The binder covered a surface of the target where a short stretch of β-sheet lies beside an α-helix, whose exposed face runs from acidic side chains at one end to alanines, leucines and basic residues at the other. The target was a HicB family antitoxin of a type II toxin-antitoxin system from a Rubrobacteraceae bacterium, and the binder was a 79-residue minibinder. All structures and statements about binding came from computational prediction, not measurement.

Target sequence: MANYKYRVEIAYSEQDEGYIARVPELGCSAWGESVEEAAREVQDSIEAHLQALRKLGRPIPDPHVVTSA

Starting binder, which served as the initial lead: SRRFVRLRVDGTPIDADVFESSSDGLRQYNVRLRADGVTPSRFVAVFDNNELVLVDVEGASEETRRIFLAAIARLLREQ

Co-folded model of the target and the binder:
């Protein structure tokens, strides 16, 4: 499993009856029945999104890094 | 958005969970097929407008890949 440095936001969605993992830097999302599943699924979404951007020749957004200093 | 769909591939009904999302003109489908309970069959498809850019099929044979492409074509024609 690839480990990307993009920010992942996970919240429960009443409409989808499950958790939505969203990646603000890329705008891709995934769904899972649990927080853990949504986090796993969104890694696949990130990979697919990046591969699509590379194939289309579009720029890859840099991760928004949170610093402690 | 997530939905349950029933697909027909070569006359065979196949059930699937489909999650659709979009960003920056790219539309993505995360599909989980329920037809084979032994091995999870999943794929991700990305479209630029109506043009298929990428299909990422984890653990899929050529036959399963064809099934996934048929499923995607059906979803695009969803009525």
């Amino acid at each position: 499993m690839a480990n990307y440095k993009y920010r992942v936001e996970i919240a429960y969605s009443e409409q989808d009856e499950g958790y939505i993992a969203r990646v603000p830097e890329l705008g891709c999302s995934a769904w899972g029945e649990s927080v853990e599943e949504a986090a796993r699924e969104v890694q696949d979404s990130i990979e697919a999104h990046l591969q699509a951007l590379r194939k289309l020749g579009r720029p890859i957004p840099d991760p928004h890094v949170v610093t402690s200093a | 958005s997530r939905r349950f769909v029933r697909l027909r591939v070569d006359g065979t009904p196949i059930d699937a969970d489909v999650f659709e999302s979009s960003s920056d003109g790219l539309r993505q489908y995360n599909v989980r097929l329920r037809a084979d309970g032994v091995t999870p069959s999943r794929f991700v498809a990305v479209f630029d407008n109506n043009e298929l850019v990428l299909v990422d099929v984890e653990g899929a044979s050529e036959e399963t890949r064809r099934i996934f492409l048929a499923a995607i074509a059906r979803l695009l024609r969803e009525q």

Phe19Ile, in strand 2 of the binder, was predicted to bind far more weakly than the starting design. The phenylalanine had rested against target Ile20, Ser29, Ala30 and Trp31. With isoleucine, no reliable binding mode was found, suggesting that a smaller, branched side chain could not replace the flat ring.

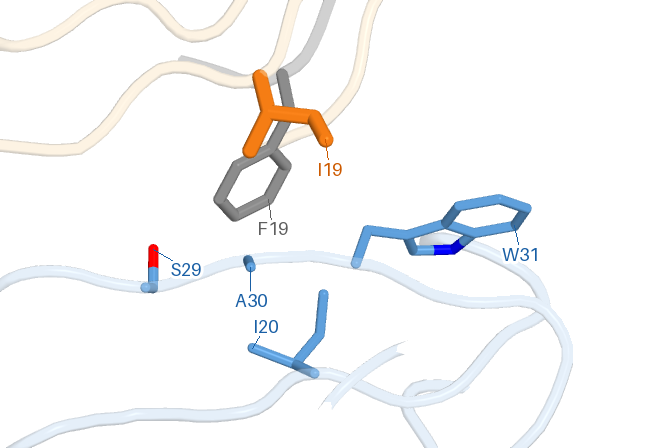
Phe19Ile, with the old side chain in gray, the new one in orange, and target Ile20, Ser29, Ala30 and Trp31 in blue. Each close-up shows one of several predicted models, with close polar atoms joined by dashes; the description keeps to bonds found in a majority of the models.

Phe19His ranked worse than the current lead. Histidine retained contact with target Ser29, Ala30 and Trp31 and added a hydrogen bond to Ser29, but no longer reached Ile20. The polar interaction apparently did not compensate for the smaller, less hydrophobic ring.

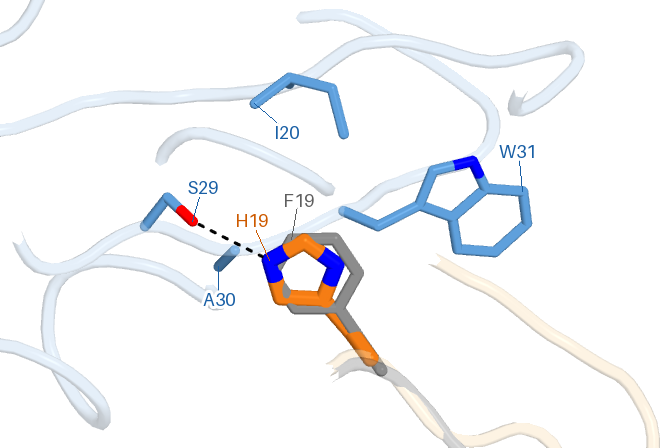
Phe19His beside target Ile20, Ser29, Ala30 and Trp31.

Ser21Thr and Asn30Leu together had a negative predicted effect. In binder strand 2, Thr21 formed a hydrogen bond to target Ser29, which the serine had only grazed. In strand 3, Leu30 lay against target Ser45 but could not make the asparagine's hydrogen bond to it. That loss may have outweighed the gain, although the two mutations were not separated.

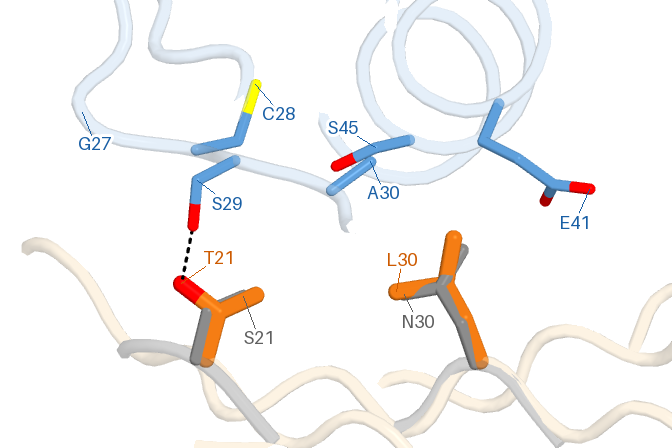
Ser21Thr and Asn30Leu near target Ser29, Ala30, Glu41 and Ser45.

Gln28Asn, in binder strand 3, was predicted to destabilize the complex. Glutamine had leaned against Ser45 of the target helix and hydrogen-bonded to it, whereas asparagine bonded to target His49 instead. The amide was conserved, so the extra length that placed it at Ser45 probably mattered.

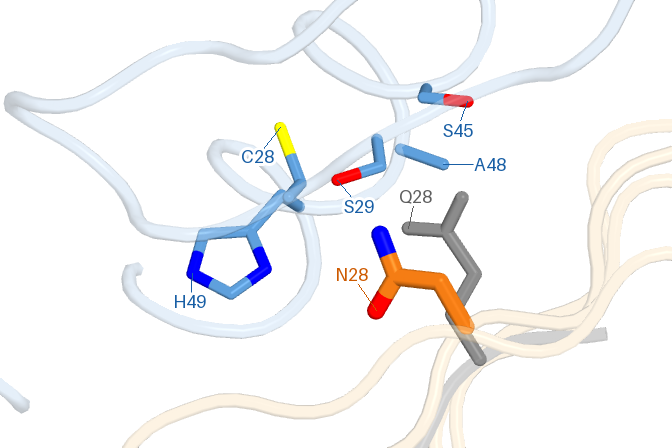
Gln28Asn with target Ser29, Ser45, Ala48 and His49.

Phe19Asn ranked worse. Asparagine hydrogen-bonded to the side chain and backbone of target Ser29 and still touched Ala30 and Trp31. However, the contact with target Ile20 disappeared, as did the hydrogen bond from binder Gln28 to target Ser45. As with histidine, new polar contacts seemed a poor exchange for the phenyl ring.

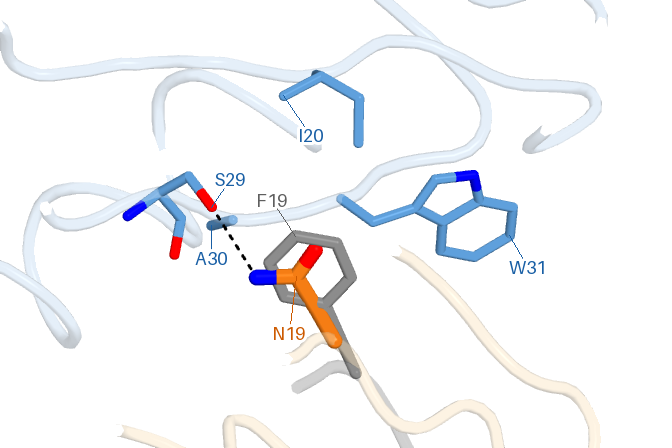
Phe19Asn beside target Ile20, Ser29, Ala30 and Trp31.

Ser22Met left predicted binding essentially unchanged. Both serine and methionine at this position in binder strand 2 made only glancing contact with target Gly27, so the longer side chain evidently found little to engage.

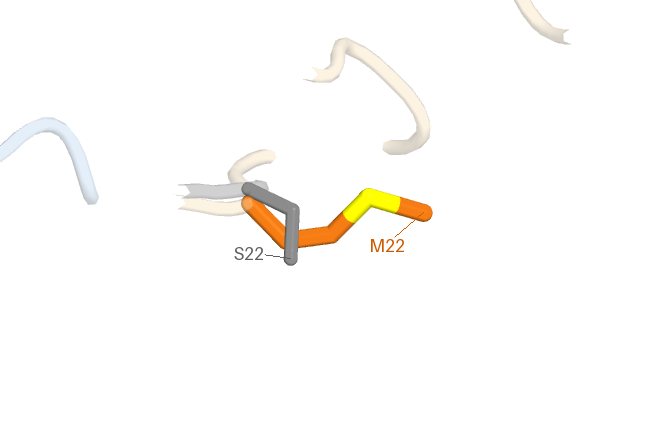
Ser22Met, with no target residue near enough to be drawn.

Leu26Gln, in binder strand 3, was predicted to bind more weakly. The leucine had sat loosely by target His49, Ala52, Leu53, Leu56 and Arg58, and the glutamine variant could not be placed on the target with confidence. This partly hydrophobic patch may have favored a nonpolar neighbor even where contact was light.

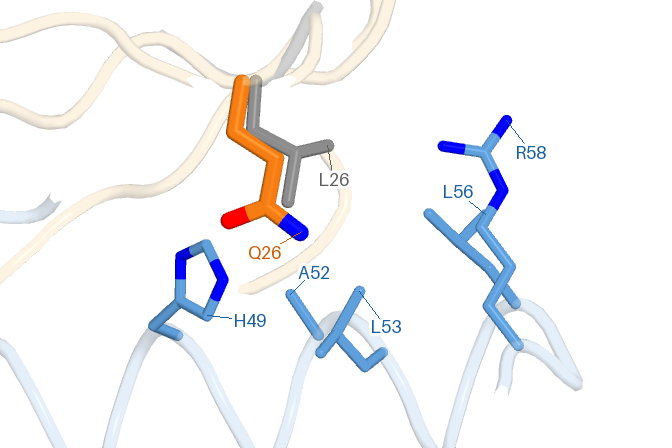
Leu26Gln near target His49, Ala52, Leu53, Leu56 and Arg58.

Val44Leu combined with Glu58Arg ranked about level with the current lead. In binder strand 4, Leu44 kept the valine's contact with target Ala48 and extended to Asp44. In strand 5, Arg58 replaced a like-charge pairing with target Asp44 by a salt bridge. These seemingly favorable contacts did not explain the neutral result, and one mutation could have masked the other.

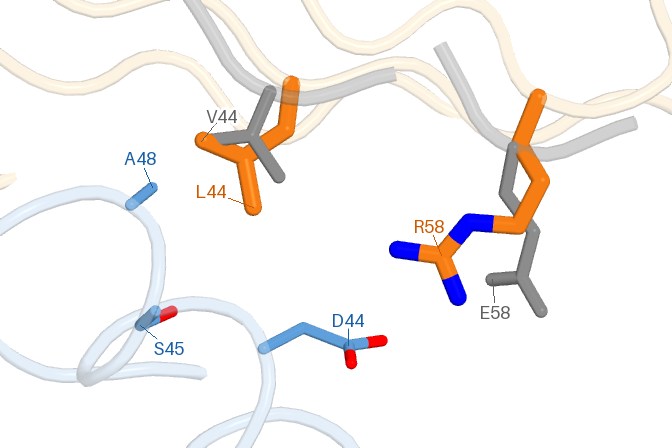
Val44Leu and Glu58Arg with target Asp44, Ser45 and Ala48.

Glu58Lys was predicted to bind more tightly and became the current lead. Where the glutamate had placed a negative charge near target Asp44, lysine lay along that residue and formed salt bridges with both it and target Glu47. Binder Arg32 also gained a salt bridge to target Glu41. Charge complementarity was the likely benefit, and reaching Glu47, which arginine had not done in the double mutant, may have contributed.

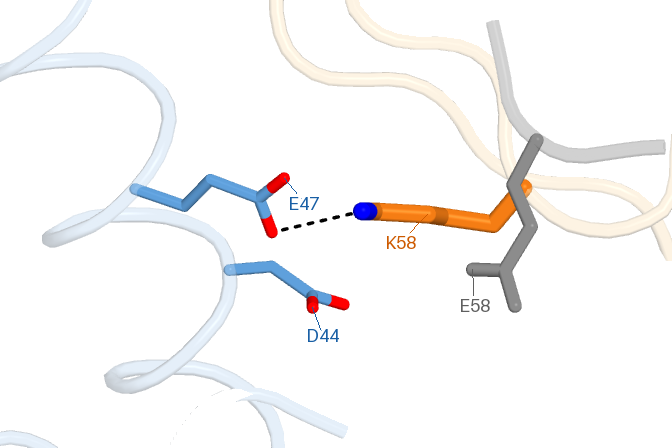
Glu58Lys with target Asp44 and Glu47.

Val46Ile, in binder strand 4, had a neutral predicted effect and was not retained. Isoleucine covered target Ala48 and Ala52 just as valine had, so the extra carbon found no new partner. The salt bridges from binder Arg32 to target Glu41 and from binder Lys58 to target Asp44 were lost without evident cost.

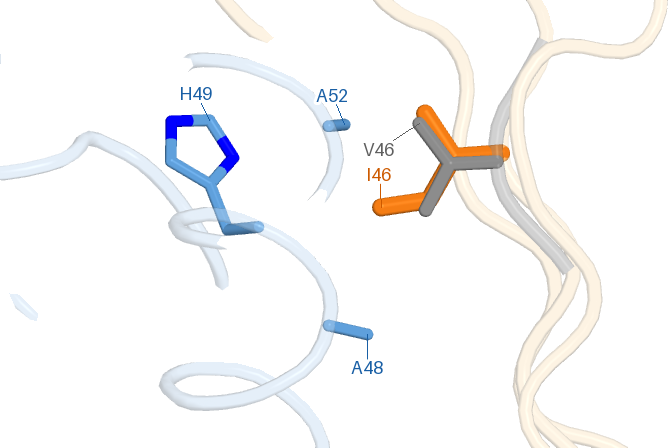
Val46Ile against target Ala48, His49 and Ala52.

Leu26Asp with Asn30Lys ranked far worse than the current lead. In that lead, binder Leu26 contacted target Leu53 and binder Asn30 hydrogen-bonded to target Ser45, but the double mutant gave no dependable model of the complex. Charges may have been poorly accommodated at these nonpolar and neutral sites, though the penalty could not be assigned to either mutation.

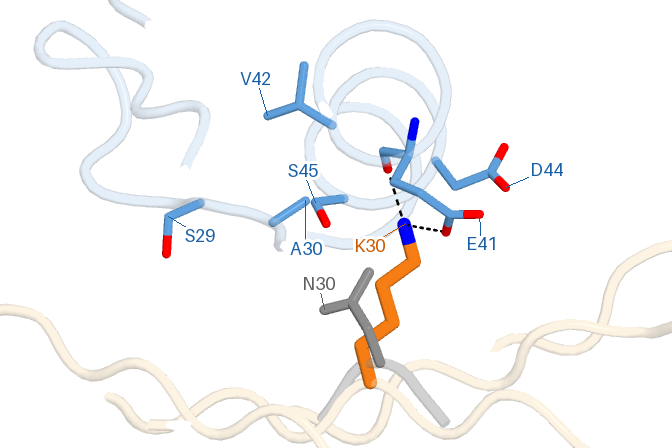
Asn30Lys near target Ser29, Ala30, Glu41, Asp44 and Ser45.

Arg32Phe with Lys58Leu was predicted to destabilize the complex greatly. Arg32, in binder strand 3, had lain against target Trp31, hydrogen-bonded to its backbone and formed salt bridges with Glu37 and Glu41. Phenylalanine merely touched Glu41. Binder Leu58 stayed against target Asp44 but lacked the lysine's salt bridges to Asp44 and Glu47. The joint loss of positive charge opposite this acidic surface was a plausible cause.

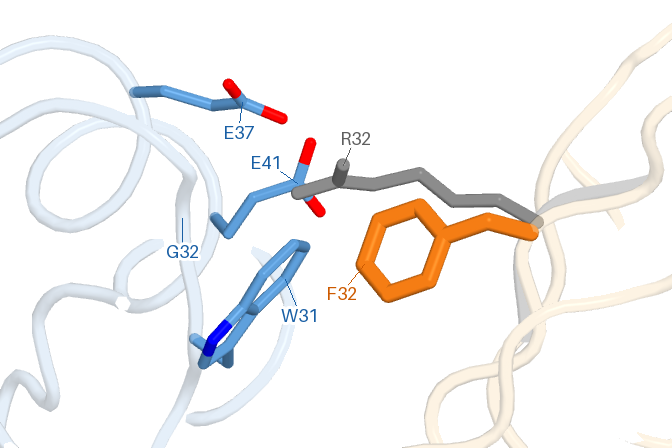
Arg32Phe with target Trp31, Gly32, Glu37 and Glu41.

Phe19Ala had a strongly negative predicted effect. Alanine touched only target Ala30, giving up Ile20, Ser29 and Trp31. Binder Asp17 gained contact with target Trp31, while binder Arg32 lost its salt bridge to target Glu41. Together with the isoleucine, histidine and asparagine variants, this suggested that the site required a ring that was both large and nonpolar.

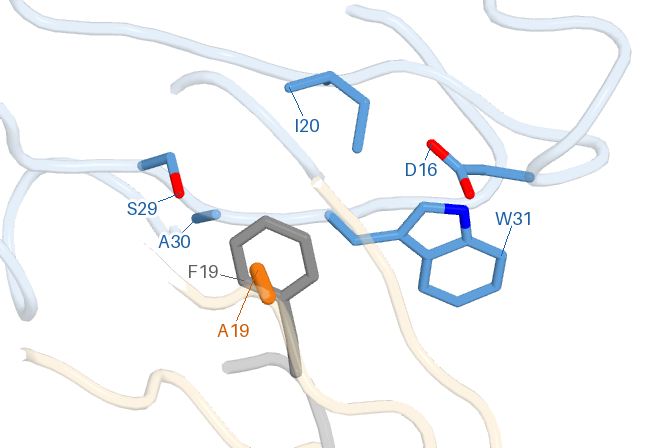
Phe19Ala near target Asp16, Ile20, Ser29, Ala30 and Trp31.

Asp56Ser, in binder strand 5, ranked about the same as the current lead and was not kept. It removed a negative charge near target Glu47, but serine made no persistent contact of its own. Binder Arg2 gained a salt bridge to target Glu17, while binder Lys58 lost the one to target Asp44. Either these changes offset each other or the original repulsion was minor.

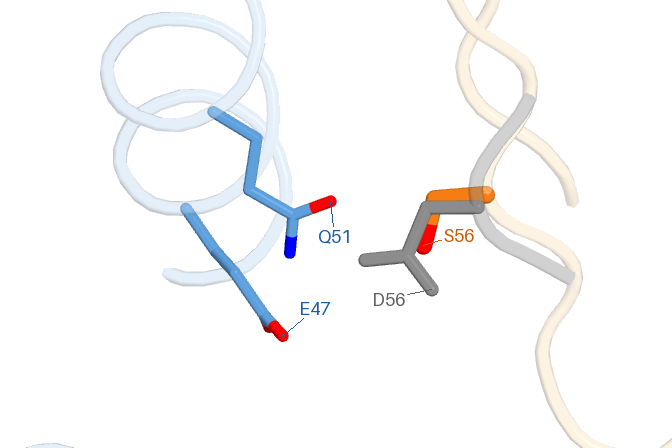
Asp56Ser near target Glu47 and Gln51.

Thr39Pro was predicted to stabilize the complex and was carried forward with Lys58 as the current lead. Neither threonine nor proline in this binder loop had lasting contact with the target, so the contacts did not account for the gain. Proline restricts the backbone and may have helped to hold the neighboring strands in position.

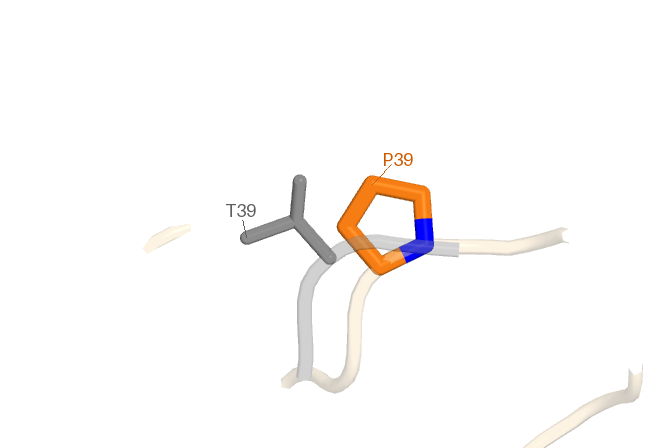
Thr39Pro, with no target residue within drawing range.

Asp17Gln with Asp48Glu ranked better, and both mutations joined the current lead. In binder strand 2, Gln17 settled against target Trp31, which aspartate had only brushed. In strand 4, Glu48 preserved the contact with target Leu56 and added a salt bridge to target Arg58. Each longer side chain appeared to reach a partner more effectively, but their separate contributions were unknown.

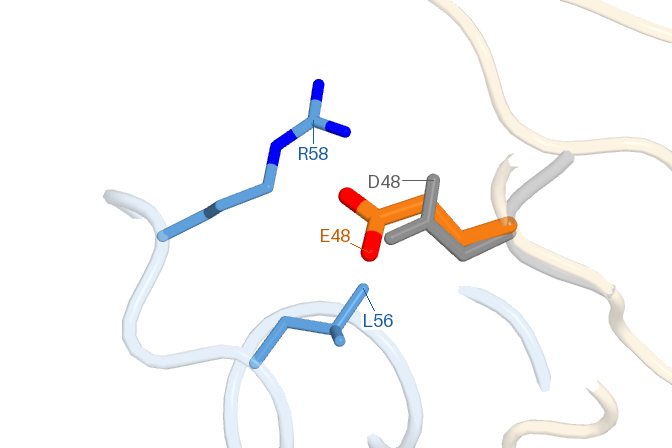
Asp48Glu with target Leu56 and Arg58.

This design was the best overall. It carried Asp17Gln, Thr39Pro, Asp48Glu and Glu58Lys, had a confidently modelled interface, and was predicted to bind far more tightly than the starting binder.

Final binder sequence: SRRFVRLRVDGTPIDAQVFESSSDGLRQYNVRLRADGVPPSRFVAVFENNELVLVDVKGASEETRRIFLAAIARLLREQ

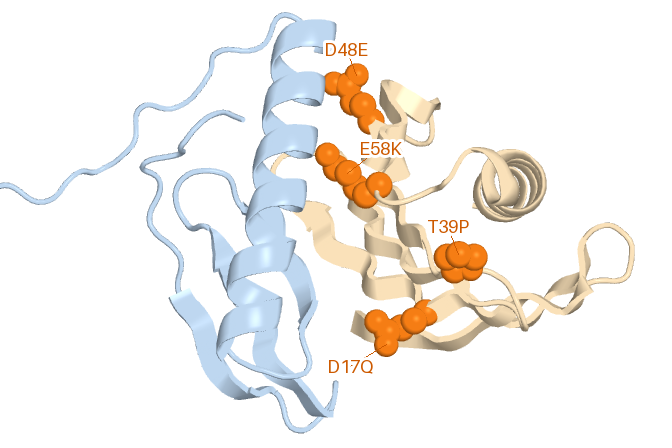
The final complex, with the target in pale blue, the binder in pale orange and the side chains that differ from the start as orange spheres.

Against the target's sheet, the predictions favored a large nonpolar aromatic at binder position 19, where phenylalanine spanned target Ile20, Ser29, Ala30 and Trp31. Binder Arg2, Gln17 and Arg32 also contacted that tryptophan. At target Ser45, the preferred designs kept hydrogen-bonding amides, with glutamine at binder position 28 and asparagine at 30, although the latter was never varied alone.

Along the helix, the predictions favored a binder that mirrored the target's chemistry. Binder Arg32, Arg42 and Lys58 faced the acidic stretch of target Glu37, Glu41, Asp44 and Glu47. Binder Val44, Val46, Val53 and Leu54 covered the region around target Ala48 and Ala52, with no evident benefit from enlarging 44 or 46. At the far end, the best design kept leucine at binder position 26 and paired Glu48 with target Arg58, while proline was favored in the loop at binder position 39. The changes the predictions disfavored were smaller or polar residues at 19, a shorter amide at 28, a polar residue at 26, and the joint replacement of the positive charges at 32 and 58 by hydrophobic side chains.